The target is a GIY-YIG domain-containing protein, possibly just one domain of it.

Target sequence: MRYSYVYILTNEINTVLYIGVTDNLIKRIYQHKMKVVSGFTSKYNVNKLVYYEIYEDIIEAIKREKQLKNWHREWKINLIKRNNPDFNDLHDSLL

Starting nanobody, numbered sequentially along the chain: DVQLQASGGGSVQAGGSLRLSCVASQNYFSGLLFGWYRQVPGSQRERVALIGRVTIKYAGSVEGRFTISRDNAKNSIYLQMNNLKPEDSAVYYCRAGLLRDYWGQGTQVTVSS

Structure prediction before any mutation:
């Protein structure tokens, strides 16, 4: 089954948040970490995966991504802390 | 890998209730997509219920009678089955979706009339 993923990246000191959506979470996170994706995340070293959600329907994933992008920073921080209070990089847990 | 341990099956009379449990070994449990499936001998597994972080879906044949839920603190997924019918008799499996699908062992549910 092919899934869609909504994910949140942060920098090393957890001060900057980036929201994305992808159908290949491992490849996308690797691209962010190796800075092969130009733009905001490569410029500010935003490549630590701290949160994700999984969807069967890409349309639902896109709606959620848009919703999260409109949230206050505090709400996103609270969402992350609910299950990842230490802001651990979740990338290794996917392997 | 995600390891899944399902339990809670048994025998009940029609109209009765059972609660199935599934414990997952994944540290980031809340991010996974979970489902309950059931299978009778000679048939394909059918999805009974699905729970994501935000999404909950049910098969039409169980809607209103079955409730899927999760307890992230216990890394557990539940299926509350009320008003059970003989056609609900099956082996029930829990499934976790991450990058691929992971399956628990089945637990037998038998509903007698």
């Amino acid at each position: 089954m092919r899934y869609s993923y909504v994910y949140i990246l942060t920098n090393e000191i957890n001060t900057v948040l980036y929201i994305g959506v992808t159908d290949n979470l491992i490849k996308r996170i690797y691209q962010h970490k190796m800075k092969v994706v130009s733009g905001f995340t490569s410029k500010y070293n935003v490549n630590k995966l701290v949160y994700y959600e999984i969807y069967e329907d890409i349309i639902e994933a896109i709606k959620r991504e848009k919703q999260l992008k409109n949230w206050h920073r505090e709400w996103k921080i609270n969402l992350i802390k609910r299950n990842n209070p230490d802001f651990n990089d979740l990338h290794d847990s996917l392997l | 890998d995600v390891q899944l341990q399902a339990s809670g099956g048994g025998s009940v009379q029609a109209g009765g209730s059972l609660r199935l449990s599934c414990v997952a070994s994944q540290n980031y449990f809340s991010g996974l997509l979970f489902g309950w499936y059931r299978q009778v001998p000679g048939s394909q597994r059918e999805r009974v219920a699905l729970i994501g972080r935000v999404t909950i879906k049910y098969a039409g044949s169980v809607e209103g009678r079955f409730t899927i839920s999760r307890d992230n603190a216990k890394n557990s997924i539940y299926l509350q089955m009320n008003n059970l019918k003989p056609e609900d008799s099956a082996v029930y499996y829990c499934r976790a979706g991450l990058l691929r699908d992971y399956w628990g062992q089945g637990t037998q549910v038998t509903v007698s009339s």

Every structure here, and every gain, loss or tie in binding, is a computational estimate rather than a measurement.

The first round is Y28→T + R95→N. Judged against the parent, here the starting design, the pair confers greatly diminished predicted binding. In the parent, Y28 of CDR1 rests against the target's Y52, N83 and L90, while R95 of CDR3 hydrogen-bonds to the target's Y3. Both replacements are shorter, and the variant cannot be placed reliably on the target. Either edit could be responsible.

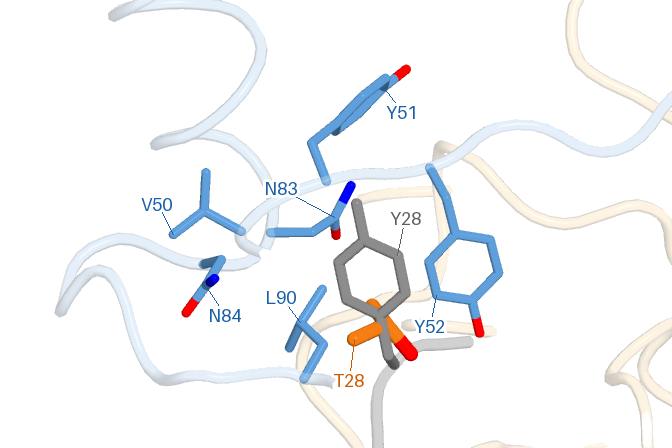
Y28→T near target Y52, N83 and L90, with the old side chain gray, the new one orange and target residues blue. In every panel, a dashed line is a polar contact in that particular model; some don't hold up in repeat predictions, and the text doesn't count them.

Next comes Y28→E. What it does, basically, is leave predicted binding as it was. Glutamate only grazes the target's Y52, L90 and S93, so the ring's packing is gone at no evident cost. The contacts do not explain this tolerance, and the parent stays.

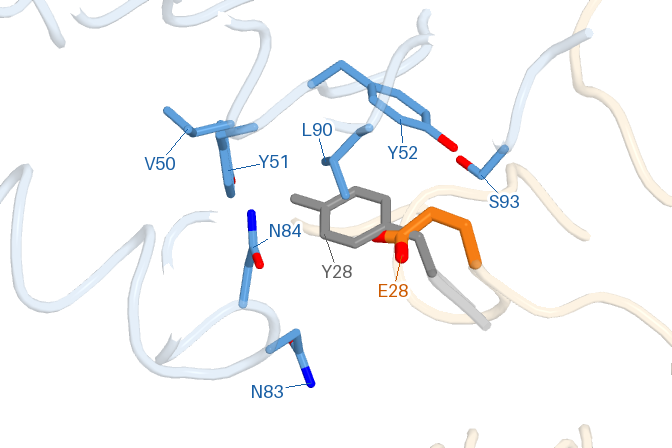
Y28→E beside target Y52, L90 and S93.

With Y28→M + L99→H, the binder likely ranks below the parent. L99, in CDR3, normally lies against the target's I26 and L94, and the variant yields no dependable pose. A polar histidine may suit those greasy helix residues poorly, though its effect cannot be separated from the methionine's.

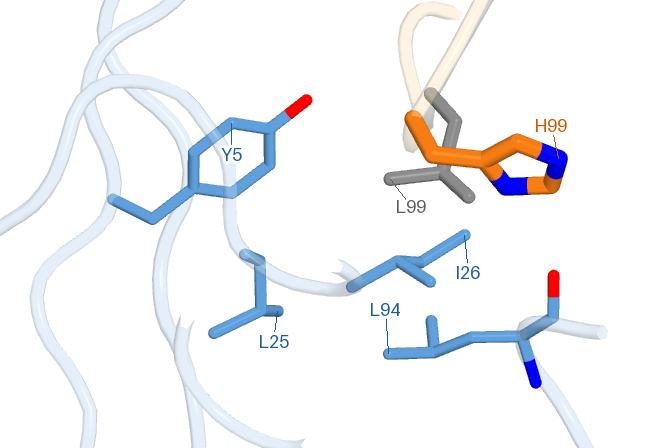
L99→H with target Y5, L25, I26 and L94.

All told, the following variant, L33→Y + L99→M, is predicted to bind much more weakly. The parent's L33, in CDR1, sits against the target's Y3, I54 and E56. Tyrosine adds bulk there, while methionine replaces a branched side chain with a flexible one beside target I26 and L94. No convincing complex emerges, so shape may matter at one or both sites.

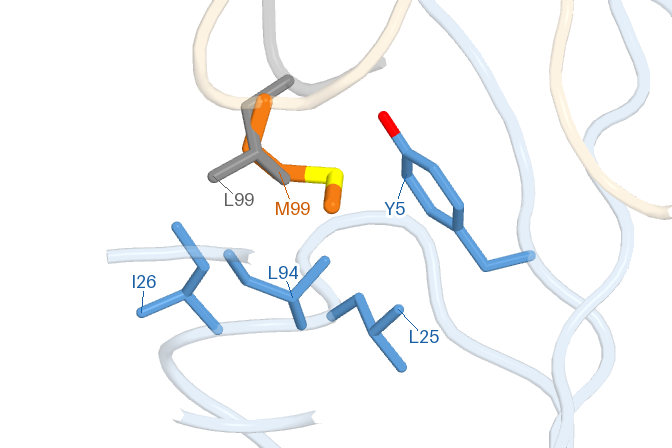
L99→M among target Y5, L25, I26 and L94.

Judged against the parent, Y28→L + R53→V confers no real change in predicted binding. L28 trades the ring's packing for a backbone hydrogen bond to target N83. In CDR2, R53 had hydrogen-bonded to target Y51 and the backbone of Y52, whereas valine keeps only the packing on E53. Meanwhile the binder's F29 settles against target N83, and its G31 forms a main-chain hydrogen bond with target I54. Gains may offset losses, and neither edit is kept.

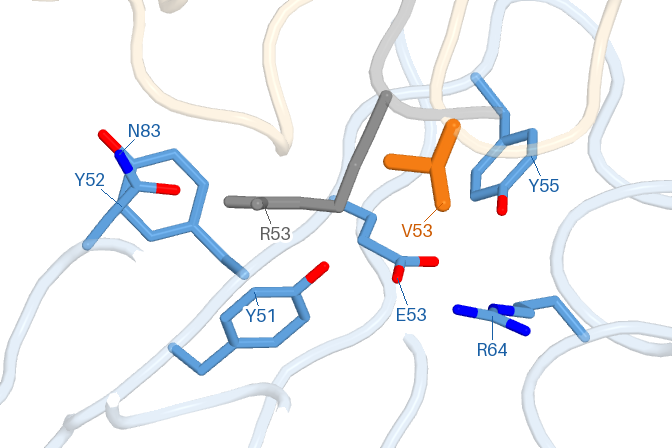
R53→V near target Y51, Y52 and E53.

Now take Y28→T alone. What it does, basically, is sharply reduce predicted binding. The packing on target Y52, N83 and L90 gives way to an uncertain pose, so this edit would suffice to explain the first round. Since glutamate and leucine were tolerated, losing the ring is not the whole story. Threonine branches right beside the backbone and may disturb the loop.

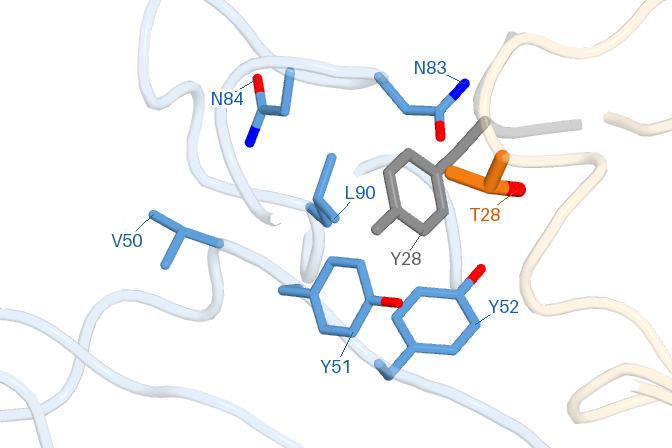
Y28→T with target Y51, Y52, N83 and L90.

With S30→G + L98→I, the binder likely ranks above the parent. S30, in CDR1, had touched target N83 and hydrogen-bonded to it, and glycine now makes a bond through its backbone. In CDR3, I98 keeps the backbone bond to target Y5 but shifts its packing from Y52 and L94 to I54. The binder's L32 now meets target Y52, and its G31 pairs with the main chain of target I54, although R53 leaves target Y51 and approaches the like-charged R64. CDR1 may be better seated, but neither edit can claim the credit alone. This becomes the parent.

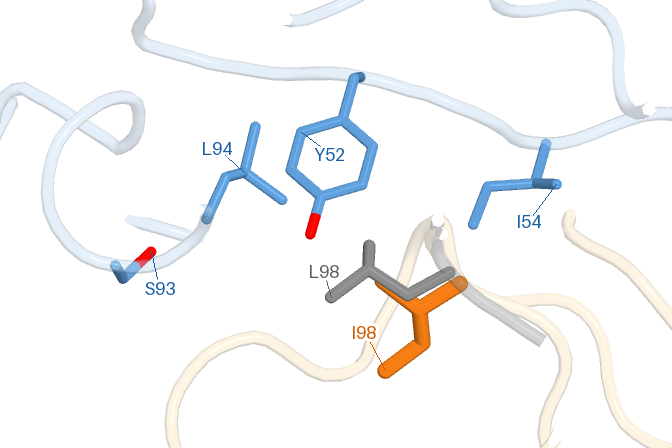
L98→I beside target Y52, I54 and L94.

All told, the V54→I variant is predicted to bind about as well as the parent. The binder's V54, in CDR2, only brushes the target's Y55 and R64, and the longer isoleucine packs against both. Extra contact does not always register as a gain, and the edit is set aside.

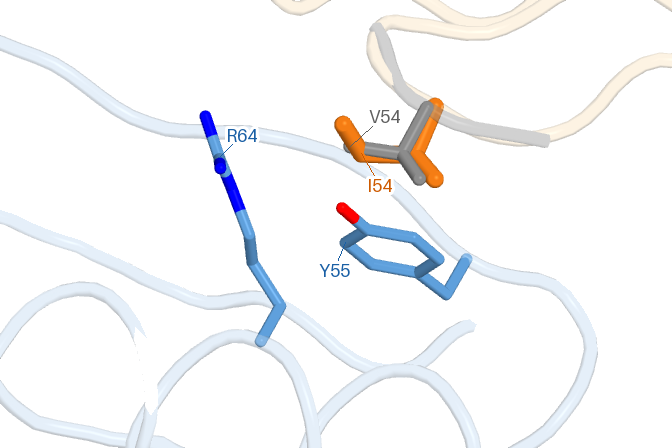
V54→I next to target Y55 and R64.

Judged against the parent, R53→H + L99→P confers diminished predicted binding. Histidine stays against target E53 and replaces the charge repulsion with a hydrogen bond to R64, which looks helpful. Proline, however, keeps only L94 of the leucine's target partners Y5, I26 and L94, and the binder's I98 loses its backbone bond to Y5. The damage plausibly lies in CDR3, where proline restricts the backbone, though the edits are not tested apart.

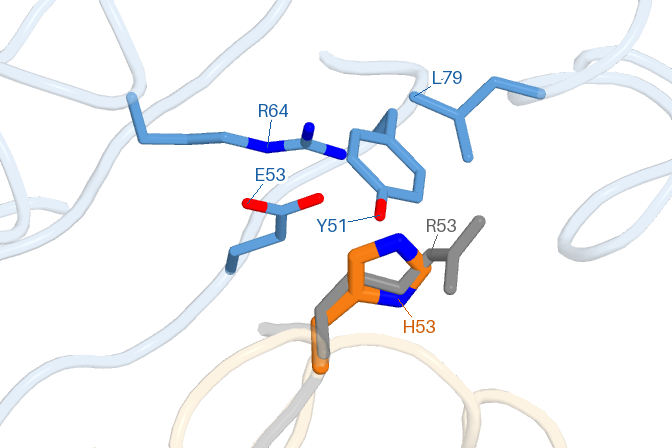
R53→H near target E53 and R64.

What G97→A does, basically, is boost predicted binding. This CDR3 glycine scarcely reaches the target's Y3 and I54, whereas alanine's methyl group packs on Y3. The binder's I98 lets go of target I54, yet the balance is favorable. The methyl probably fills a small gap and may also steady the loop. A97 is carried forward.

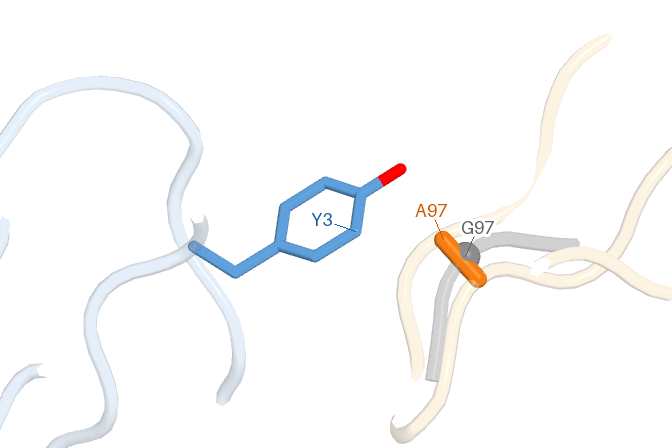
G97→A beside target Y3.

With L33→V, the binder likely ranks far below the parent. Leucine lies against the target's Y3 and I54, and with valine there is no trustworthy pose. Both side chains are hydrophobic, so the likely requirement is leucine's particular reach and shape.

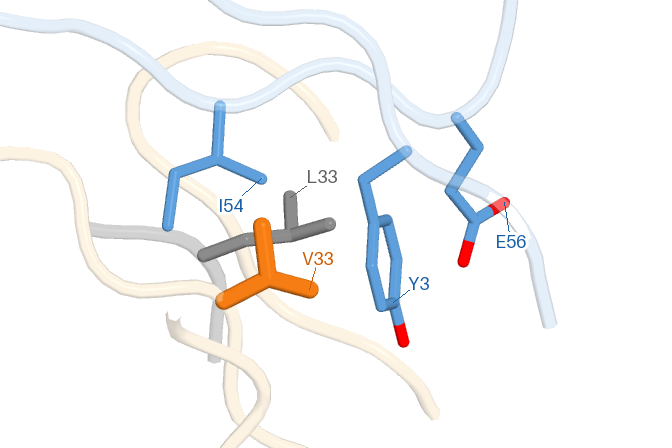
L33→V with target Y3, I54 and E56.

All told, the R53→A + V54→I variant is predicted to bind more strongly. The parent's R53 sits near two positive target residues, R64 and R82, and alanine removes that repulsion while still touching target E53. The binder's I54 adds packing on target Y55 to the existing contact with R64, though its neighbor T55 loses a hydrogen bond to target E60. V54→I was neutral on an earlier parent, which hints that the alanine matters, but the two may cooperate. Both enter the new parent.

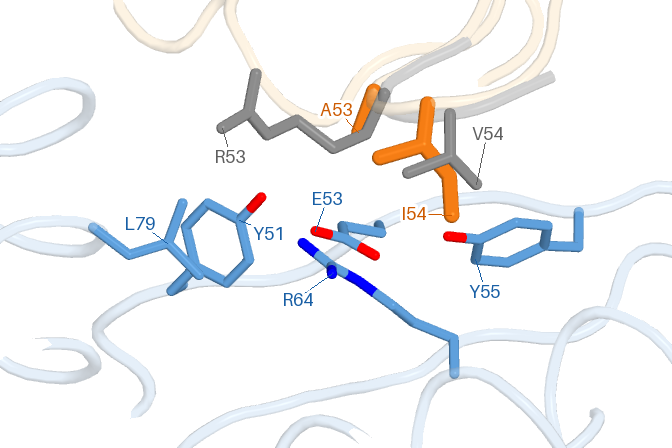
R53→A + V54→I near target E53, Y55 and R64.

Judged against this parent, G31→Q + T55→I confers greatly diminished predicted binding. Glutamine packs on the target's Y51 and Y52, but the main-chain bond that G31 made to target I54 disappears, as do the binder Y28's contacts with those same tyrosines. The new side chain seems to displace Y28. At binder position 55, in CDR2, both threonine and isoleucine make only glancing contact, so suspicion falls mainly on the glutamine.

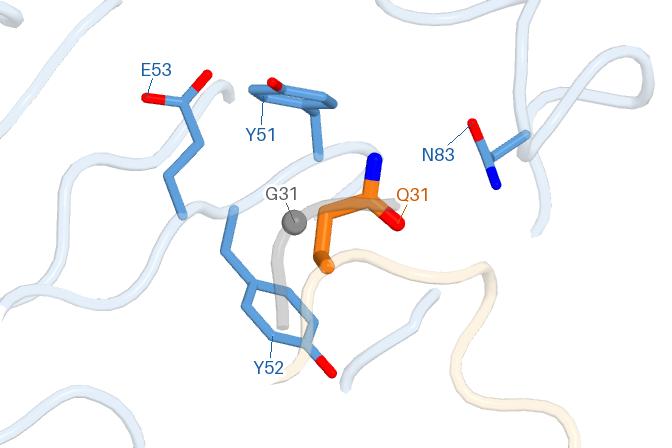
G31→Q beside target Y51, Y52 and E53.

What A53→L does, basically, is cut predicted binding steeply. Leucine touches target E53 just as alanine did. The binder's G30 gains a backbone bond to target N83, while its I54 comes away from target Y55. Leucine may nudge CDR2 out of place, but the larger arginine once fitted here, and the contacts do not fully account for so large a drop.

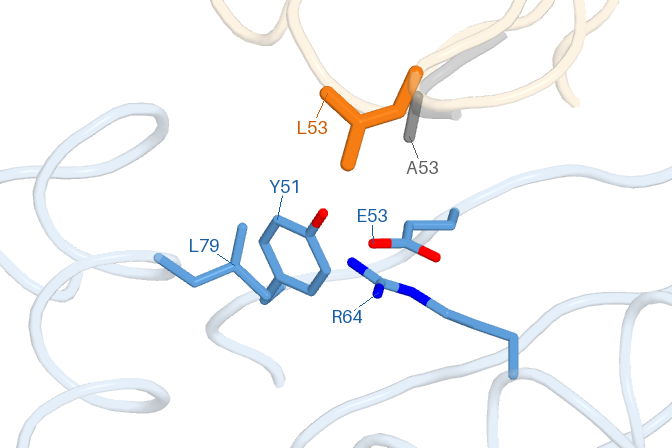
A53→L near target Y51, E53 and R64.

With Y28→F, the binder likely ranks far below the parent. By now Y28 packs on target Y51, Y52, N83 and L90, and its hydroxyl bonds to the backbone of Y52. Phenylalanine lacks that hydroxyl and keeps only a bond from its own backbone to Y52. The binder's F29 and N72 find target L90 and N83 respectively, but G31 loses its main-chain bond, L32 leaves target Y52, and binder I54 leaves target Y55. The hydroxyl appears to anchor the present arrangement, although the starting design could do without it.

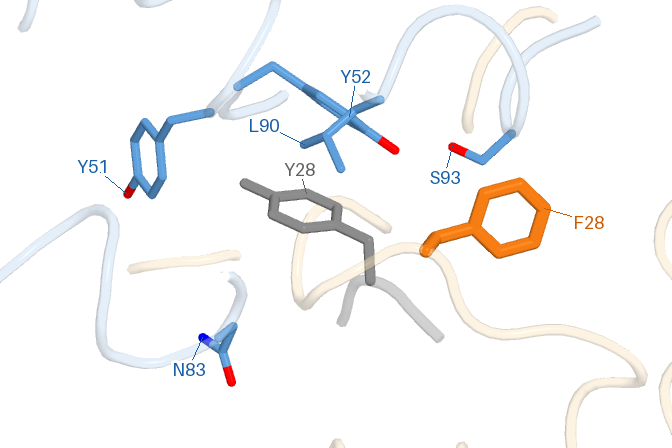
Y28→F with target Y51, Y52, N83 and L90.

All told, the T55→S variant is predicted to bind essentially no differently. The binder's threonine only skims the target's Y55 and E60, and serine makes no lasting contact. The lost methyl apparently contributes little, and the parent is unchanged.

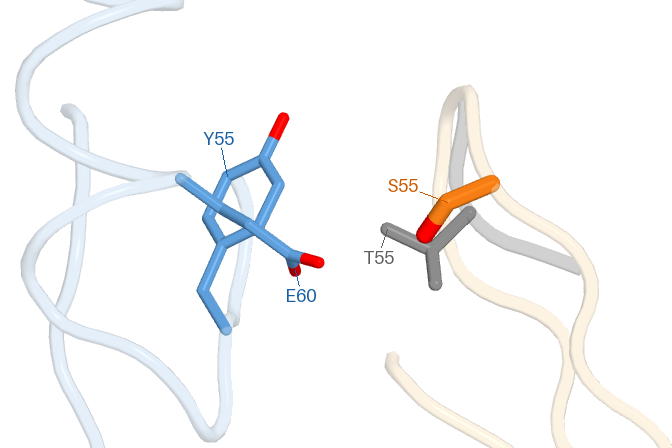
T55→S near target Y55 and E60.

Judged against the parent, L33→F + L99→R confers greatly diminished predicted binding. Phenylalanine brings a bulky ring to the site on target Y3 and I54, and arginine brings a charge to the nonpolar patch of target Y5, I26 and L94. No reliable pose results. Either mismatch could be the cause.

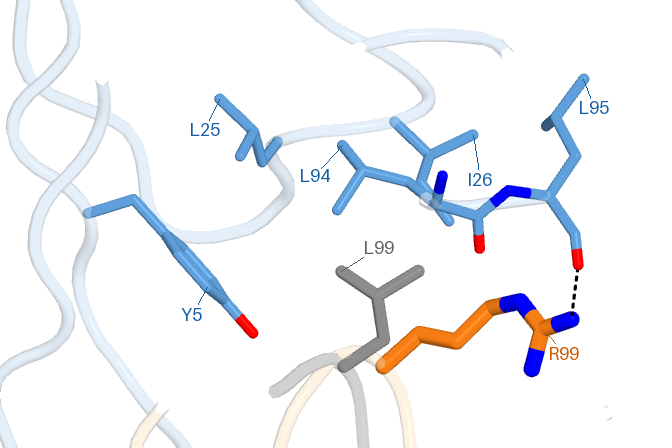
L99→R among target Y5, I26 and L94.

What G31→Q + L99→H does, basically, is reduce predicted binding markedly. The pose shifts, and Q31 again lies on target Y51 and Y52, with the main-chain bond to target I54 gone and the binder's Y28 detached from both tyrosines. H99 holds on to target I26 but loses Y5 and L94. The repeated CDR1 pattern implicates glutamine, though histidine may add to the loss.

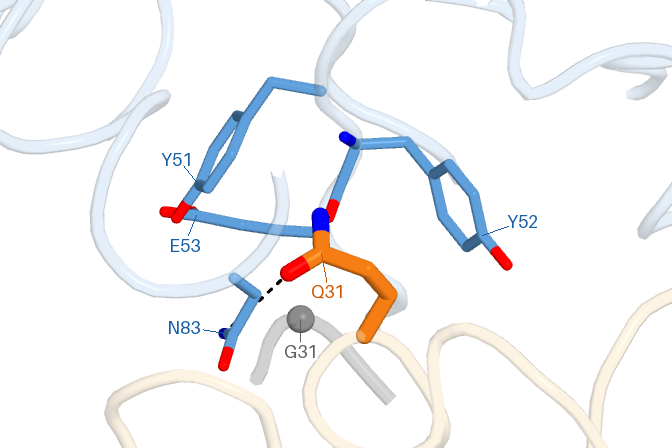
G31→Q with target Y51, Y52, E53 and N83.

The best design overall is the parent established in the twelfth round, carrying S30→G + R53→A + V54→I + G97→A + L98→I. It is predicted to bind far better than the starting nanobody, and its interface is modelled with confidence.

Final sequence: DVQLQASGGGSVQAGGSLRLSCVASQNYFGGLLFGWYRQVPGSQRERVALIGAITIKYAGSVEGRFTISRDNAKNSIYLQMNNLKPEDSAVYYCRAAILRDYWGQGTQVTVSS

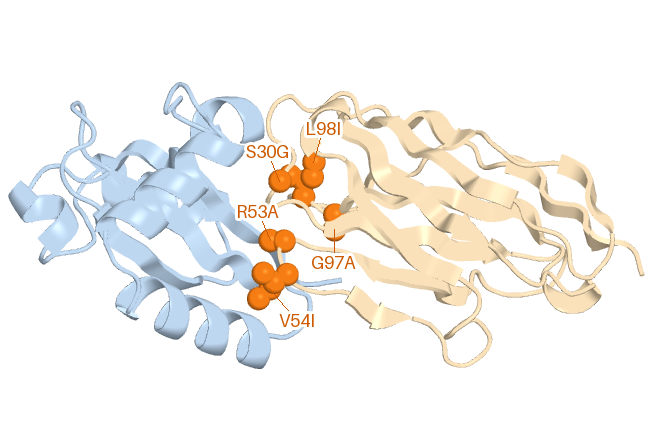
The whole final complex, with the target pale blue, the binder pale orange and side chains that differ from the start as orange spheres.

The predictions favor a binder that fits closely over this target's strand residues and the neighboring helices. In CDR1, that means tyrosine at 28 to cover target Y51, Y52, N83 and L90 and bond to the Y52 backbone, with glycine at 31 pairing with the main chain of target I54. Leucines at 32 and 33 cover target Y52 and the Y3 and I54 surface, respectively. Glycine at 30 is favored together with isoleucine at 98.

In CDR3, the models prefer a small alanine at 97 against target Y3, an intact backbone bond from I98 to target Y5, and leucine at 99 on target Y5, I26 and L94. In CDR2, they prefer a small, uncharged residue at 53 paired with isoleucine at 54, which lies on target Y55 and R64. Binder position 55 accepts threonine or serine. Charged residues complete the modelled interface, though none is tested alone: the binder's R47 and R95 form salt bridges with target E56, its K57 pairs with target E60, and R95 and D101 hydrogen-bond to target Y3.

The predictions argue against threonine or phenylalanine at binder position 28, valine at 33 and leucine at 53. On the weaker evidence of paired edits, they also disfavor glutamine at 31, aromatic rings at 33 and replacing the leucine at 99. At these closely fitted positions, even a chemically similar side chain can cost much of the predicted binding.